The target was an SMI1/KNR4 family protein from Cronobacter condimenti.

Target sequence: MLTRVRENLTSDQDMVLYGIPATDEEIANAEKELKIKFNEQYIEFIKWFGGAFGGIDIHAFNNGSLVGKATVVDLTQKFRKTYKDLDKSVLNAFYVISDDA

Starting nanobody, numbered sequentially along the chain: QVQLQESGGGLVQAGGSLRLSCAVSGSLSSFDAFGWYRQAPGKQREFVASISSGGSTNYRDSVKGRFTISRDNAKNTVYLQMNSLKPEDTAVYYCNAVRIIIYGYILITRYWGQGTQVTVSS

Predicted complex (target, then binder):
Amino acid sequence: MLTRVRENLTSDQDMVLYGIPATDEEIANAEKELKIKFNEQYIEFIKWFGGAFGGIDIHAFNNGSLVGKATVVDLTQKFRKTYKDLDKSVLNAFYVISDDA
Amino acid sequence: QVQLQESGGGLVQAGGSLRLSCAVSGSLSSFDAFGWYRQAPGKQREFVASISSGGSTNYRDSVKGRFTISRDNAKNTVYLQMNSLKPEDTAVYYCNAVRIIIYGYILITRYWGQGTQVTVSS
Repeated sequence: MLTRVRENLTSDQDMVLYGIPATDEEIANAEKELKIKFNEQYIEFIKWFGGAFGGIDIHAFNNGSLVGKATVVDLTQKFRKTYKDLDKSVLNAFYVISDDA
Repeated sequence: QVQLQESGGGLVQAGGSLRLSCAVSGSLSSFDAFGWYRQAPGKQREFVASISSGGSTNYRDSVKGRFTISRDNAKNTVYLQMNSLKPEDTAVYYCNAVRIIIYGYILITRYWGQGTQVTVSS
């Protein structure tokens, strides 16, 4: 999934499609707030592109204008609230990087 | 091809009731959740209600106690019973079906109906 989005973005795209690269501090703060660890592929992606659109919307902390303003923290907290009665291993162990609501 | 079709909208006086239906092509069991959203002119689409595959429900605070989401697996239909309707409830109501894809992270894929108009007159 993220490999295909990365390929689309590296074809000479403007700031509309991608945002500002995530910092180590933003990543660490989000991991602490969400009580999770981001996987290496996601970290690499957002450190290169921030939140970006390349066929699907990928949310980080500073997104391209096509993605919208919601952060990965915002999406994950909304998901946990909306689906609070789903399997807690899903709610607590994962994070939401895309939601086309 | 997943298709959702809403029905049951219309014009109703304040204090009245409507029941919205959402017919889903295929089986409801192939989805993780269903929801109702609404959008009034010039406003962002907003969450109204959701029901998970396990039957757990969630509601926007402003509709809690007045609206009830339910599902009928045999009819492949999701419902929104709306009671004590207020002019503020006037909007286009959309149903959606949700697939949650877990891949080290979560992707939420939604399938939307075309919407049905609810108009509540004072």

Nothing was tested in the lab, so all structures and binding effects are model predictions.

## Variant 1: positions 52, 103 and 108

Owing to Ser52His, Tyr103His and Ile108Leu, the predicted complex weakened sharply relative to the baseline, the best design so far (here the starting nanobody). No reliable binding mode emerged. Ser52 and Tyr103 had made little or no contact, whereas Ile108 in CDR3 had packed against target Phe79, Val96 and Asp99 and formed a backbone hydrogen bond with Ser98. That made Ile108Leu the likeliest suspect, though it was not tested alone.

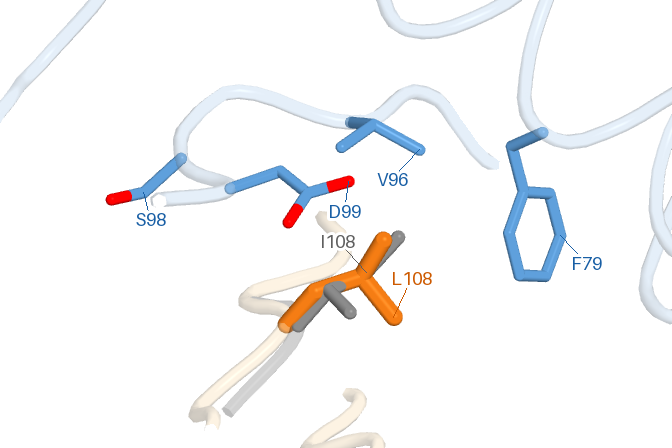
Ile108Leu near target Phe79, Val96, Ser98 and Asp99, with the old side chain gray, the new one orange and target residues blue. These views use one predicted model apiece and draw its polar contacts as dashes; the text counts only contacts that most of the models share.

## Variant 2: positions 50, 98 and 104

With Ser50Asn, Val98Phe and Gly104Ala in place, the target was predicted to be engaged far worse than by the baseline, without a dependable pose. The original residues had only grazed the target: Ser50 at Thr82, Val98 at Tyr83, and Gly104 at Asn39, Phe94 and Tyr95. Such light contacts did not explain the result, although each replacement added bulk and losing glycine can restrict a loop.

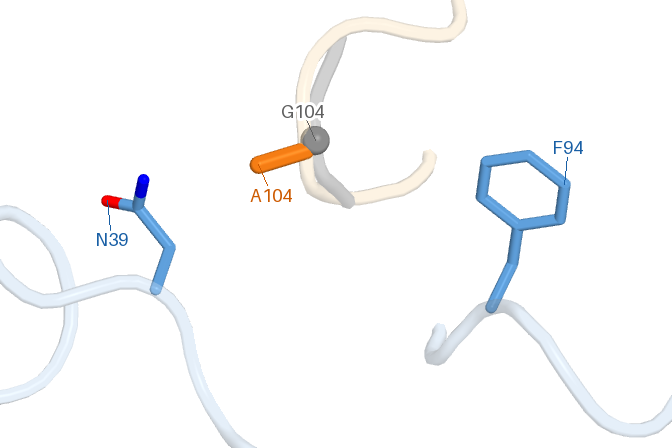
Gly104Ala near target Asn39 and Phe94.

## Variant 3: position 106

With Ile106Met in place, the binder appeared in the model to fall far short of the baseline and could not be placed confidently. Ile106 had rested on target Phe79, Phe94 and Val96 while its backbone hydrogen-bonded to Tyr95 and Ile97, much like a paired beta strand. Methionine is also hydrophobic, so the site probably depended on isoleucine's particular branched shape.

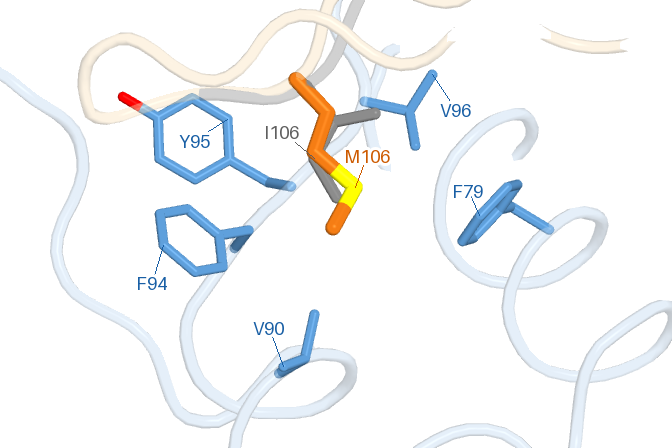
Ile106Met among target Phe79, Val90, Phe94, Tyr95 and Val96.

## Variant 4: positions 56, 105 and 106

Binding was evaluated for Ser56Glu, Tyr105Trp and Ile106Val, which together hurt predicted binding badly and left the pose uncertain. Ser56 in CDR2 had touched target Asp85, which glutamate might repel. Tyr105 had lain against target Leu2, Tyr95 and Ile97, where tryptophan would need more room, and valine at 106 offered one carbon less for packing.

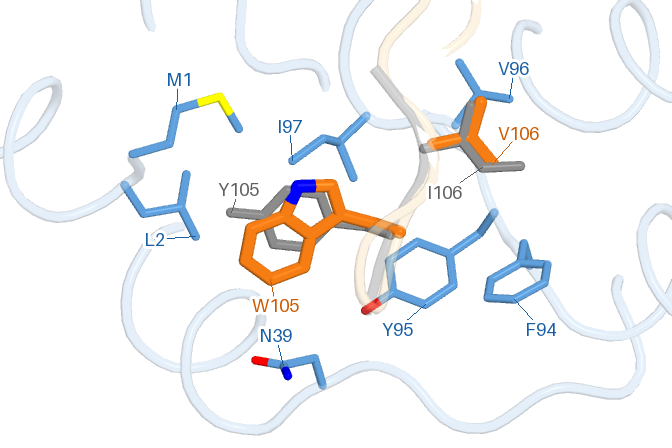
Ile106Val and Tyr105Trp near target Leu2, Phe94, Tyr95, Val96 and Ile97.

## Variant 5: positions 50, 105 and 107

Owing to Ser50Ala, Tyr105Arg and Leu107Val, the modelled complex became much weaker and lost its defined arrangement. Arginine replaced a ring on a largely nonpolar surface with a charged chain, while valine shortened a residue that had reached target Met1 and Ile97. Either seemed more consequential than trimming the marginal Ser50.

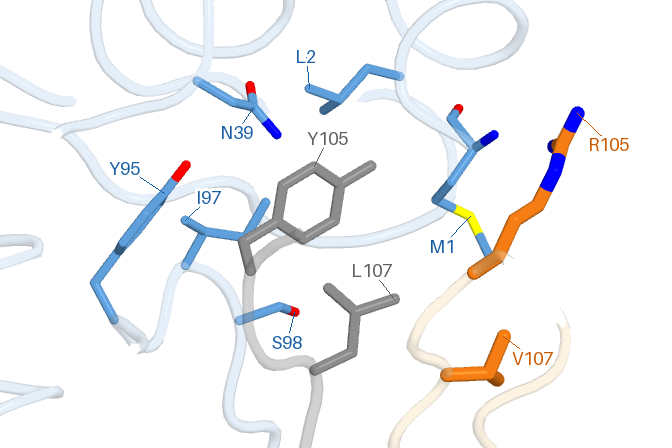
Tyr105Arg and Leu107Val laid onto the baseline pose, near target Met1, Leu2, Tyr95 and Ile97.

## Variant 6: position 110

With Arg110Phe in place, predicted engagement of the target was far poorer than the baseline's, and no trustworthy pose remained. Arg110, late in CDR3, had formed a salt bridge with target Asp99 and leaned on Asp100 and Ala101. Phenylalanine cannot pair with a carboxylate, which suggested that this acidic stretch needed a positive partner.

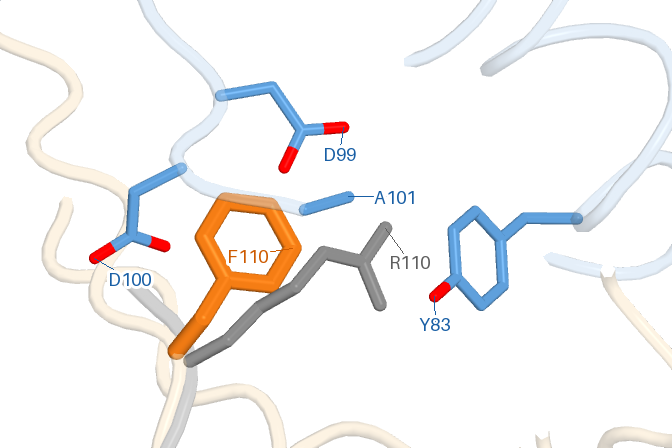
Arg110Phe laid onto the baseline pose, near target Tyr83, Asp99, Asp100 and Ala101.

## Variant 7: positions 52, 56 and 106

With Ser52Asn, Ser56Asn and Ile106Tyr in place, the binder was predicted to underperform the baseline badly, with no clear docking position. Ser52 had lacked a steady contact, and Ser56 had sat against target Asp85. Tyrosine may have been too large for Ile106's place between the target's phenylalanines, but the asparagines could also have contributed.

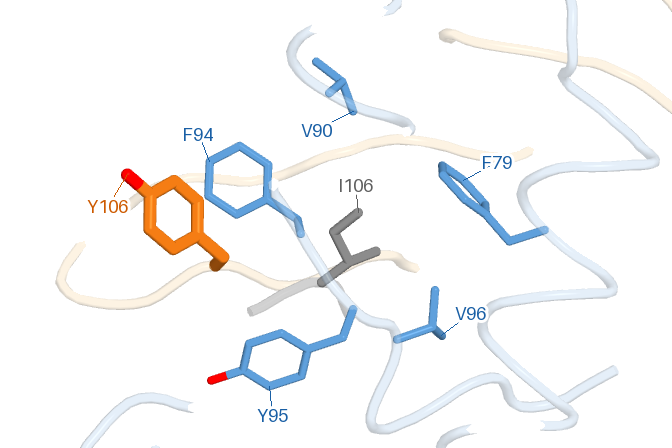
Ile106Tyr laid onto the baseline pose, among target Phe79, Phe94 and Val96.

## Variant 8: positions 100, 106 and 107

Binding was evaluated for Ile100Met, Ile106Phe and Leu107Gln, which greatly reduced predicted binding and yielded no convincing complex. Both isoleucines had packed on Phe79 in a target helix, so that patch faced two new shapes at once. Glutamine also put a polar group where leucine had met target Met1 and Ile97.

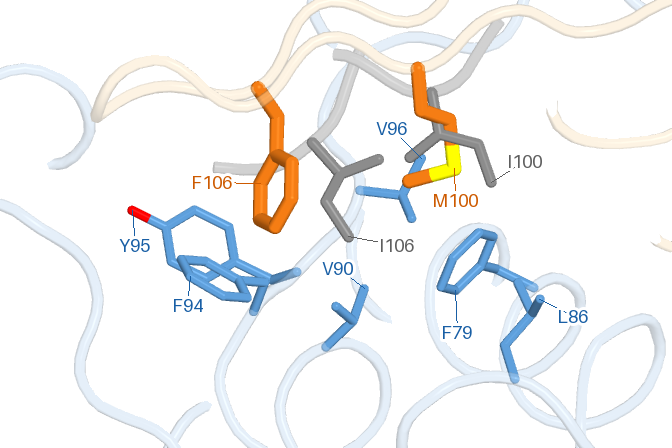
Ile106Phe and Ile100Met laid onto the baseline pose, near target Phe79, Leu86 and Phe94.

## Variant 9: position 105

Owing to Tyr105Thr, the computed complex weakened severely, and its geometry became unreliable. Threonine favors strands, but it is much too short to cover target Leu2, Tyr95 and Ile97 as tyrosine had. The broad ring was probably what the site missed.

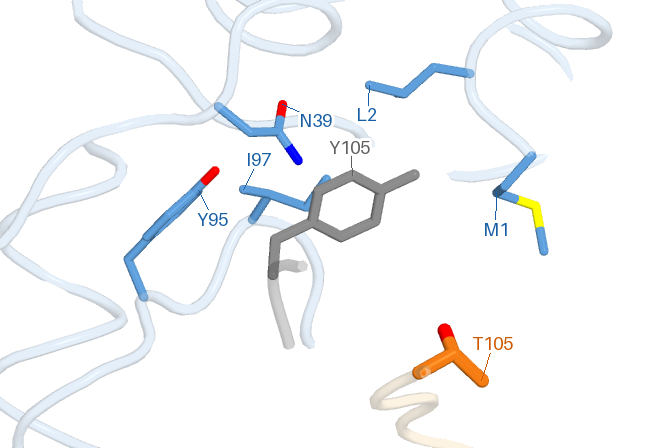
Tyr105Thr laid onto the baseline pose, near target Leu2, Tyr95 and Ile97.

## Variant 10: positions 99, 102 and 108

With Arg99Gln, Ile102Val and Ile108Val in place, the target was predicted to be engaged better than by the baseline. Binder residue 99 made no steady contact before or after. Val102 kept target Phe94 but lost Val90, and Val108 kept Phe79, Asp99 and the Ser98 backbone bond but lost Val96.

The contacts at these positions did not explain the gain, though the smaller branched residues may have let the loop settle more comfortably. All three substitutions were carried into the new baseline.

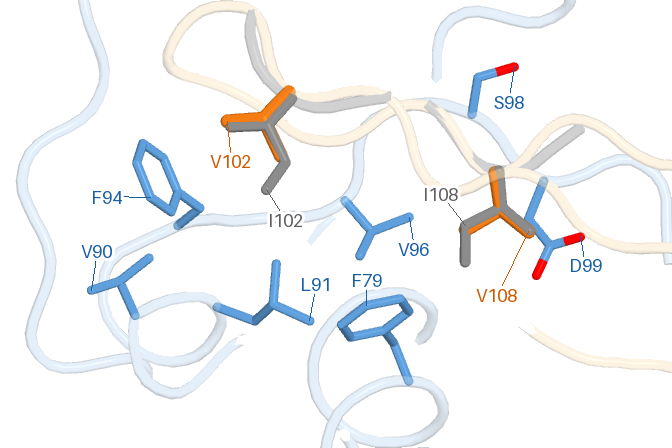
Ile108Val and Ile102Val near target Phe79, Val90, Phe94, Val96 and Asp99.

## Variant 11: position 58

With Asn58Gln in place, the binder appeared to match the baseline in predicted binding. Asn58 in CDR2 had hydrogen-bonded to the backbone of target Thr82, whereas the longer glutamine simply rested against that residue. The bond therefore seemed replaceable, but with nothing gained, Asn58 stayed.

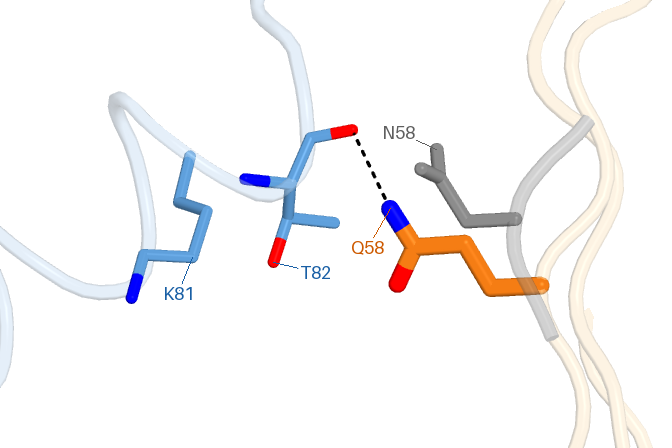
Asn58Gln near target Lys81 and Thr82.

## Variant 12: positions 28, 56 and 106

Binding was evaluated for Leu28Ile, Ser56Asp and Ile106Leu, which lowered predicted binding steeply, although a pose survived. Residue 28 in CDR1 had no steady contact in either form. Leu106 retained the backbone pairing and most packing, trading target Leu91 for Val90, while Asp56 sat against target Asp85. Charge repulsion or leucine's different branching could have been responsible.

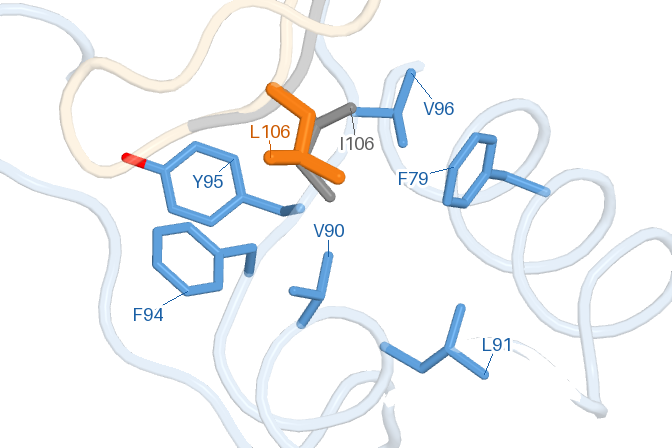
Ile106Leu among target Phe79, Val90, Leu91, Phe94 and Val96.

## Variant 13: positions 32, 53 and 108

Owing to Asp32Tyr, Ser53Ile and Val108Leu, the predicted complex was much weaker, with no settled orientation. Tyrosine removed the salt bridge that Asp32 in CDR1 had made with target Lys88, while Ser53 had only brushed target Leu86. Leucine at 108, beside target Phe79 and Asp99, again accompanied a large loss, though again with other substitutions.

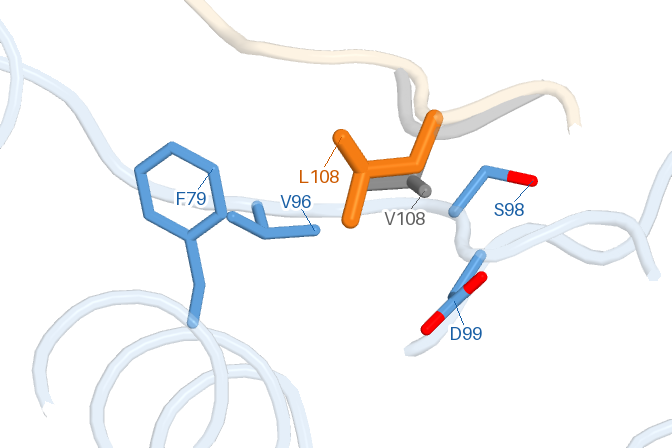
Val108Leu near target Phe79, Val96, Ser98 and Asp99.

## Variant 14: positions 50, 106 and 110

With Ser50Pro, Ile106Asn and Arg110His in place, modelled engagement fell far below the baseline's and no credible pose was found. Asparagine brought an amide to the hydrophobic site around target Phe79, Leu91 and Val96. Histidine, short and mostly neutral, was unlikely to preserve the salt bridge to target Asp99, and proline may have distorted the binder strand at position 50.

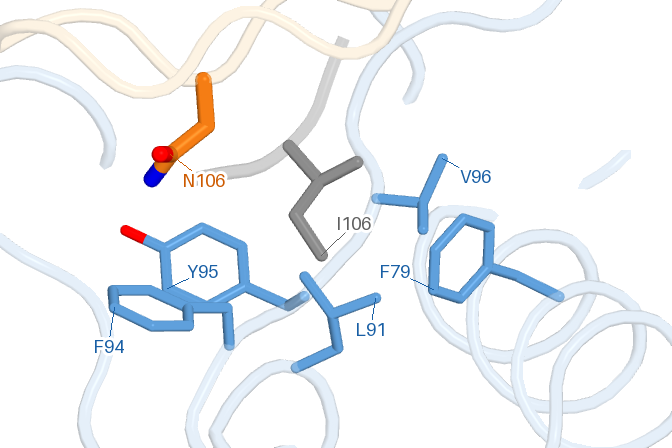
Ile106Asn laid onto the baseline pose, among target Phe79, Leu91, Phe94 and Val96.

## Variant 15: positions 32, 52 and 106

With Asp32Asn, Ser52Asn and Ile106Ser in place, the binder was predicted to trail the baseline by a wide margin, its placement unresolved. Asn32 lacked the charge that had paired with target Lys88, and Asn52 enlarged a residue that by then touched target Leu86. Serine would have left most of Ile106's hydrophobic site unfilled, plausibly the greatest cost.

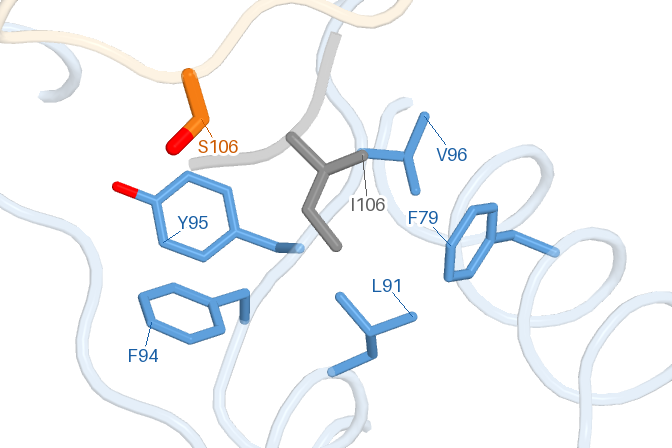
Ile106Ser laid onto the baseline pose, among target Phe79, Leu91, Phe94 and Val96.

## Variant 16: position 105

Binding was evaluated for Tyr105Phe, which helped predicted binding. The ring stayed against target Tyr95 and Ile97, although the contact with Leu2 disappeared. Set beside the threonine result, this suggested that the ring mattered and that its hydroxyl was a liability on this nonpolar surface. Phe105 joined the baseline.

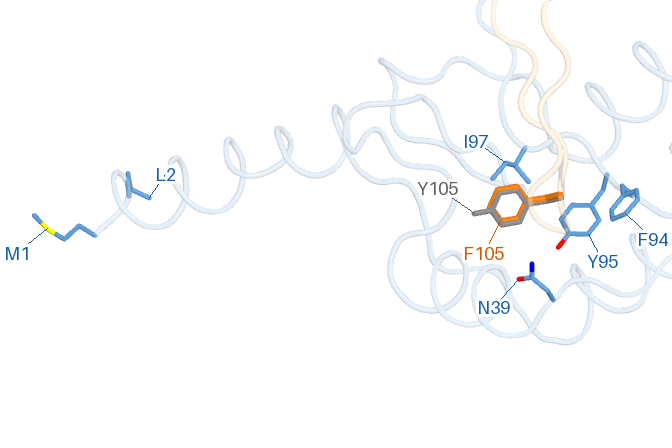
Tyr105Phe near target Leu2, Tyr95 and Ile97.

## Variant 17: positions 56, 102 and 106

Owing to Ser56Asn, Val102Met and Ile106Gln, the computed complex weakened drastically and had no reliable structure. Ser56 had packed on target Asp85 and hydrogen-bonded to it through the binder backbone, and Val102 had touched target Phe94. Both grew longer, while glutamine made position 106 polar, probably a poor match for target Phe79, Phe94 and Val96.

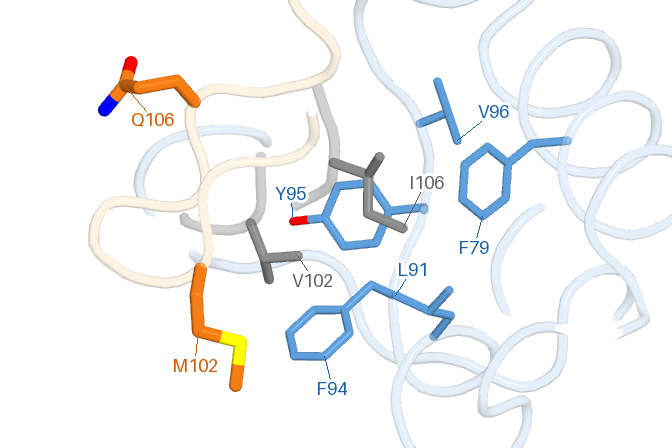
Ile106Gln and Val102Met laid onto the baseline pose, near target Phe79, Leu91, Phe94 and Val96.

## Variant 18: position 108

With Val108Tyr in place, the target was predicted to be held far less well than by the baseline, and the pose became doubtful. Valine had fitted against target Phe79 and Asp99 while its backbone paired with Ser98. A bulky ring probably could not fit without disturbing that pairing.

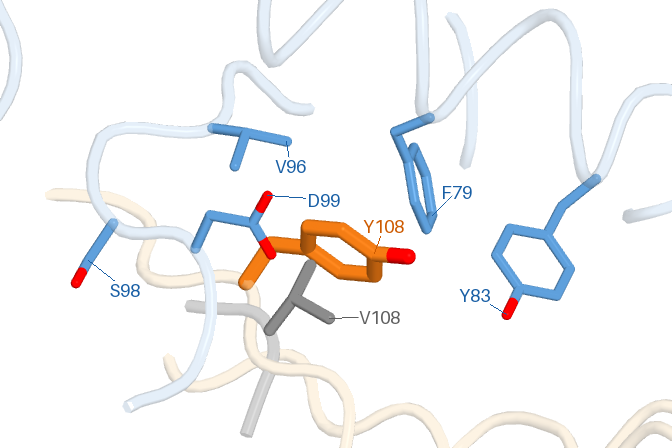
Val108Tyr near target Phe79, Tyr83, Val96, Ser98 and Asp99.

## Variant 19: positions 50, 53 and 98

With Ser50Arg, Ser53Thr and Val98Thr in place, the binder appeared to underperform the baseline in the predictions. Arg50 gained a hydrogen bond to the backbone of target Thr82, Thr53 lost a faint contact with target Leu86, and Thr98 still skimmed target Tyr83.

Elsewhere, binder Val108 and Arg110 gained backbone hydrogen bonds to target Asp100, and Arg110 also bonded to Tyr83. However, binder Ala33 lost target Tyr83, and framework residues Tyr37 and Arg45 lost Ala101 and Asp100, respectively. The binder seemed to have shifted, with the new bonds failing to repay those losses, so the baseline stood.

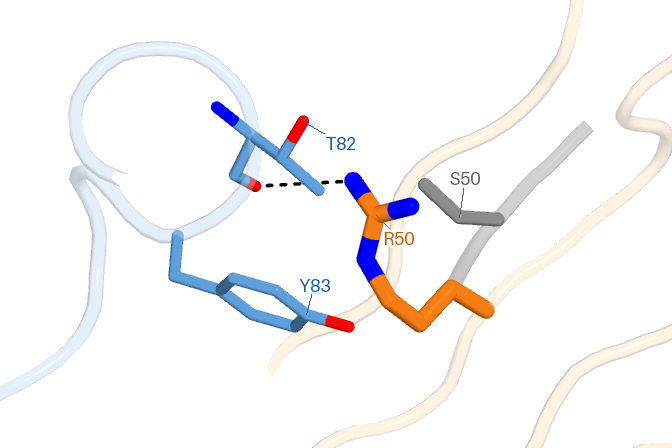
Ser50Arg near target Thr82 and Tyr83.

## The resulting design

The best design was variant 16, carrying Arg99Gln, Ile102Val, Tyr105Phe and Ile108Val. It was predicted to bind better than the starting nanobody, with moderate confidence in its interface.

Final sequence: QVQLQESGGGLVQAGGSLRLSCAVSGSLSSFDAFGWYRQAPGKQREFVASISSGGSTNYRDSVKGRFTISRDNAKNTVYLQMNSLKPEDTAVYYCNAVQIIVYGFILVTRYWGQGTQVTVSS

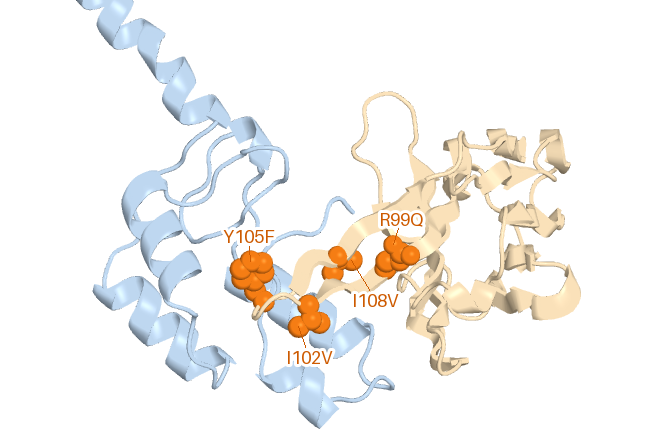
The whole final complex, with the target pale blue, the binder pale orange and side chains that differ from the start as orange spheres.

The predictions favored a CDR3 that paired its backbone with target Tyr95, Ile97 and Ser98 and laid compact, branched side chains on target Phe79, Phe94 and Val96. Isoleucine was preferred at binder position 106, where every replacement accompanied a large loss, though only methionine was tried alone. Binder Ile100, Val102 and Val108 completed that patch, while Phe105 and Leu107 covered target Ile97. Position 105 did best with a plain aromatic ring, and 110 with arginine facing target Asp99.

Around this core, the favored design kept small serines at 52 and 56 beside target Asp85, accepted either asparagine or glutamine at 58, and retained the contacts of binder Ala33, Tyr37 and Arg45. The predictions argued most directly against reshaping 106, putting a small polar residue at 105, adding a ring at 108 or removing the charge at 110. More tentatively, they disfavored an acidic residue at 56 and the loss of Asp32.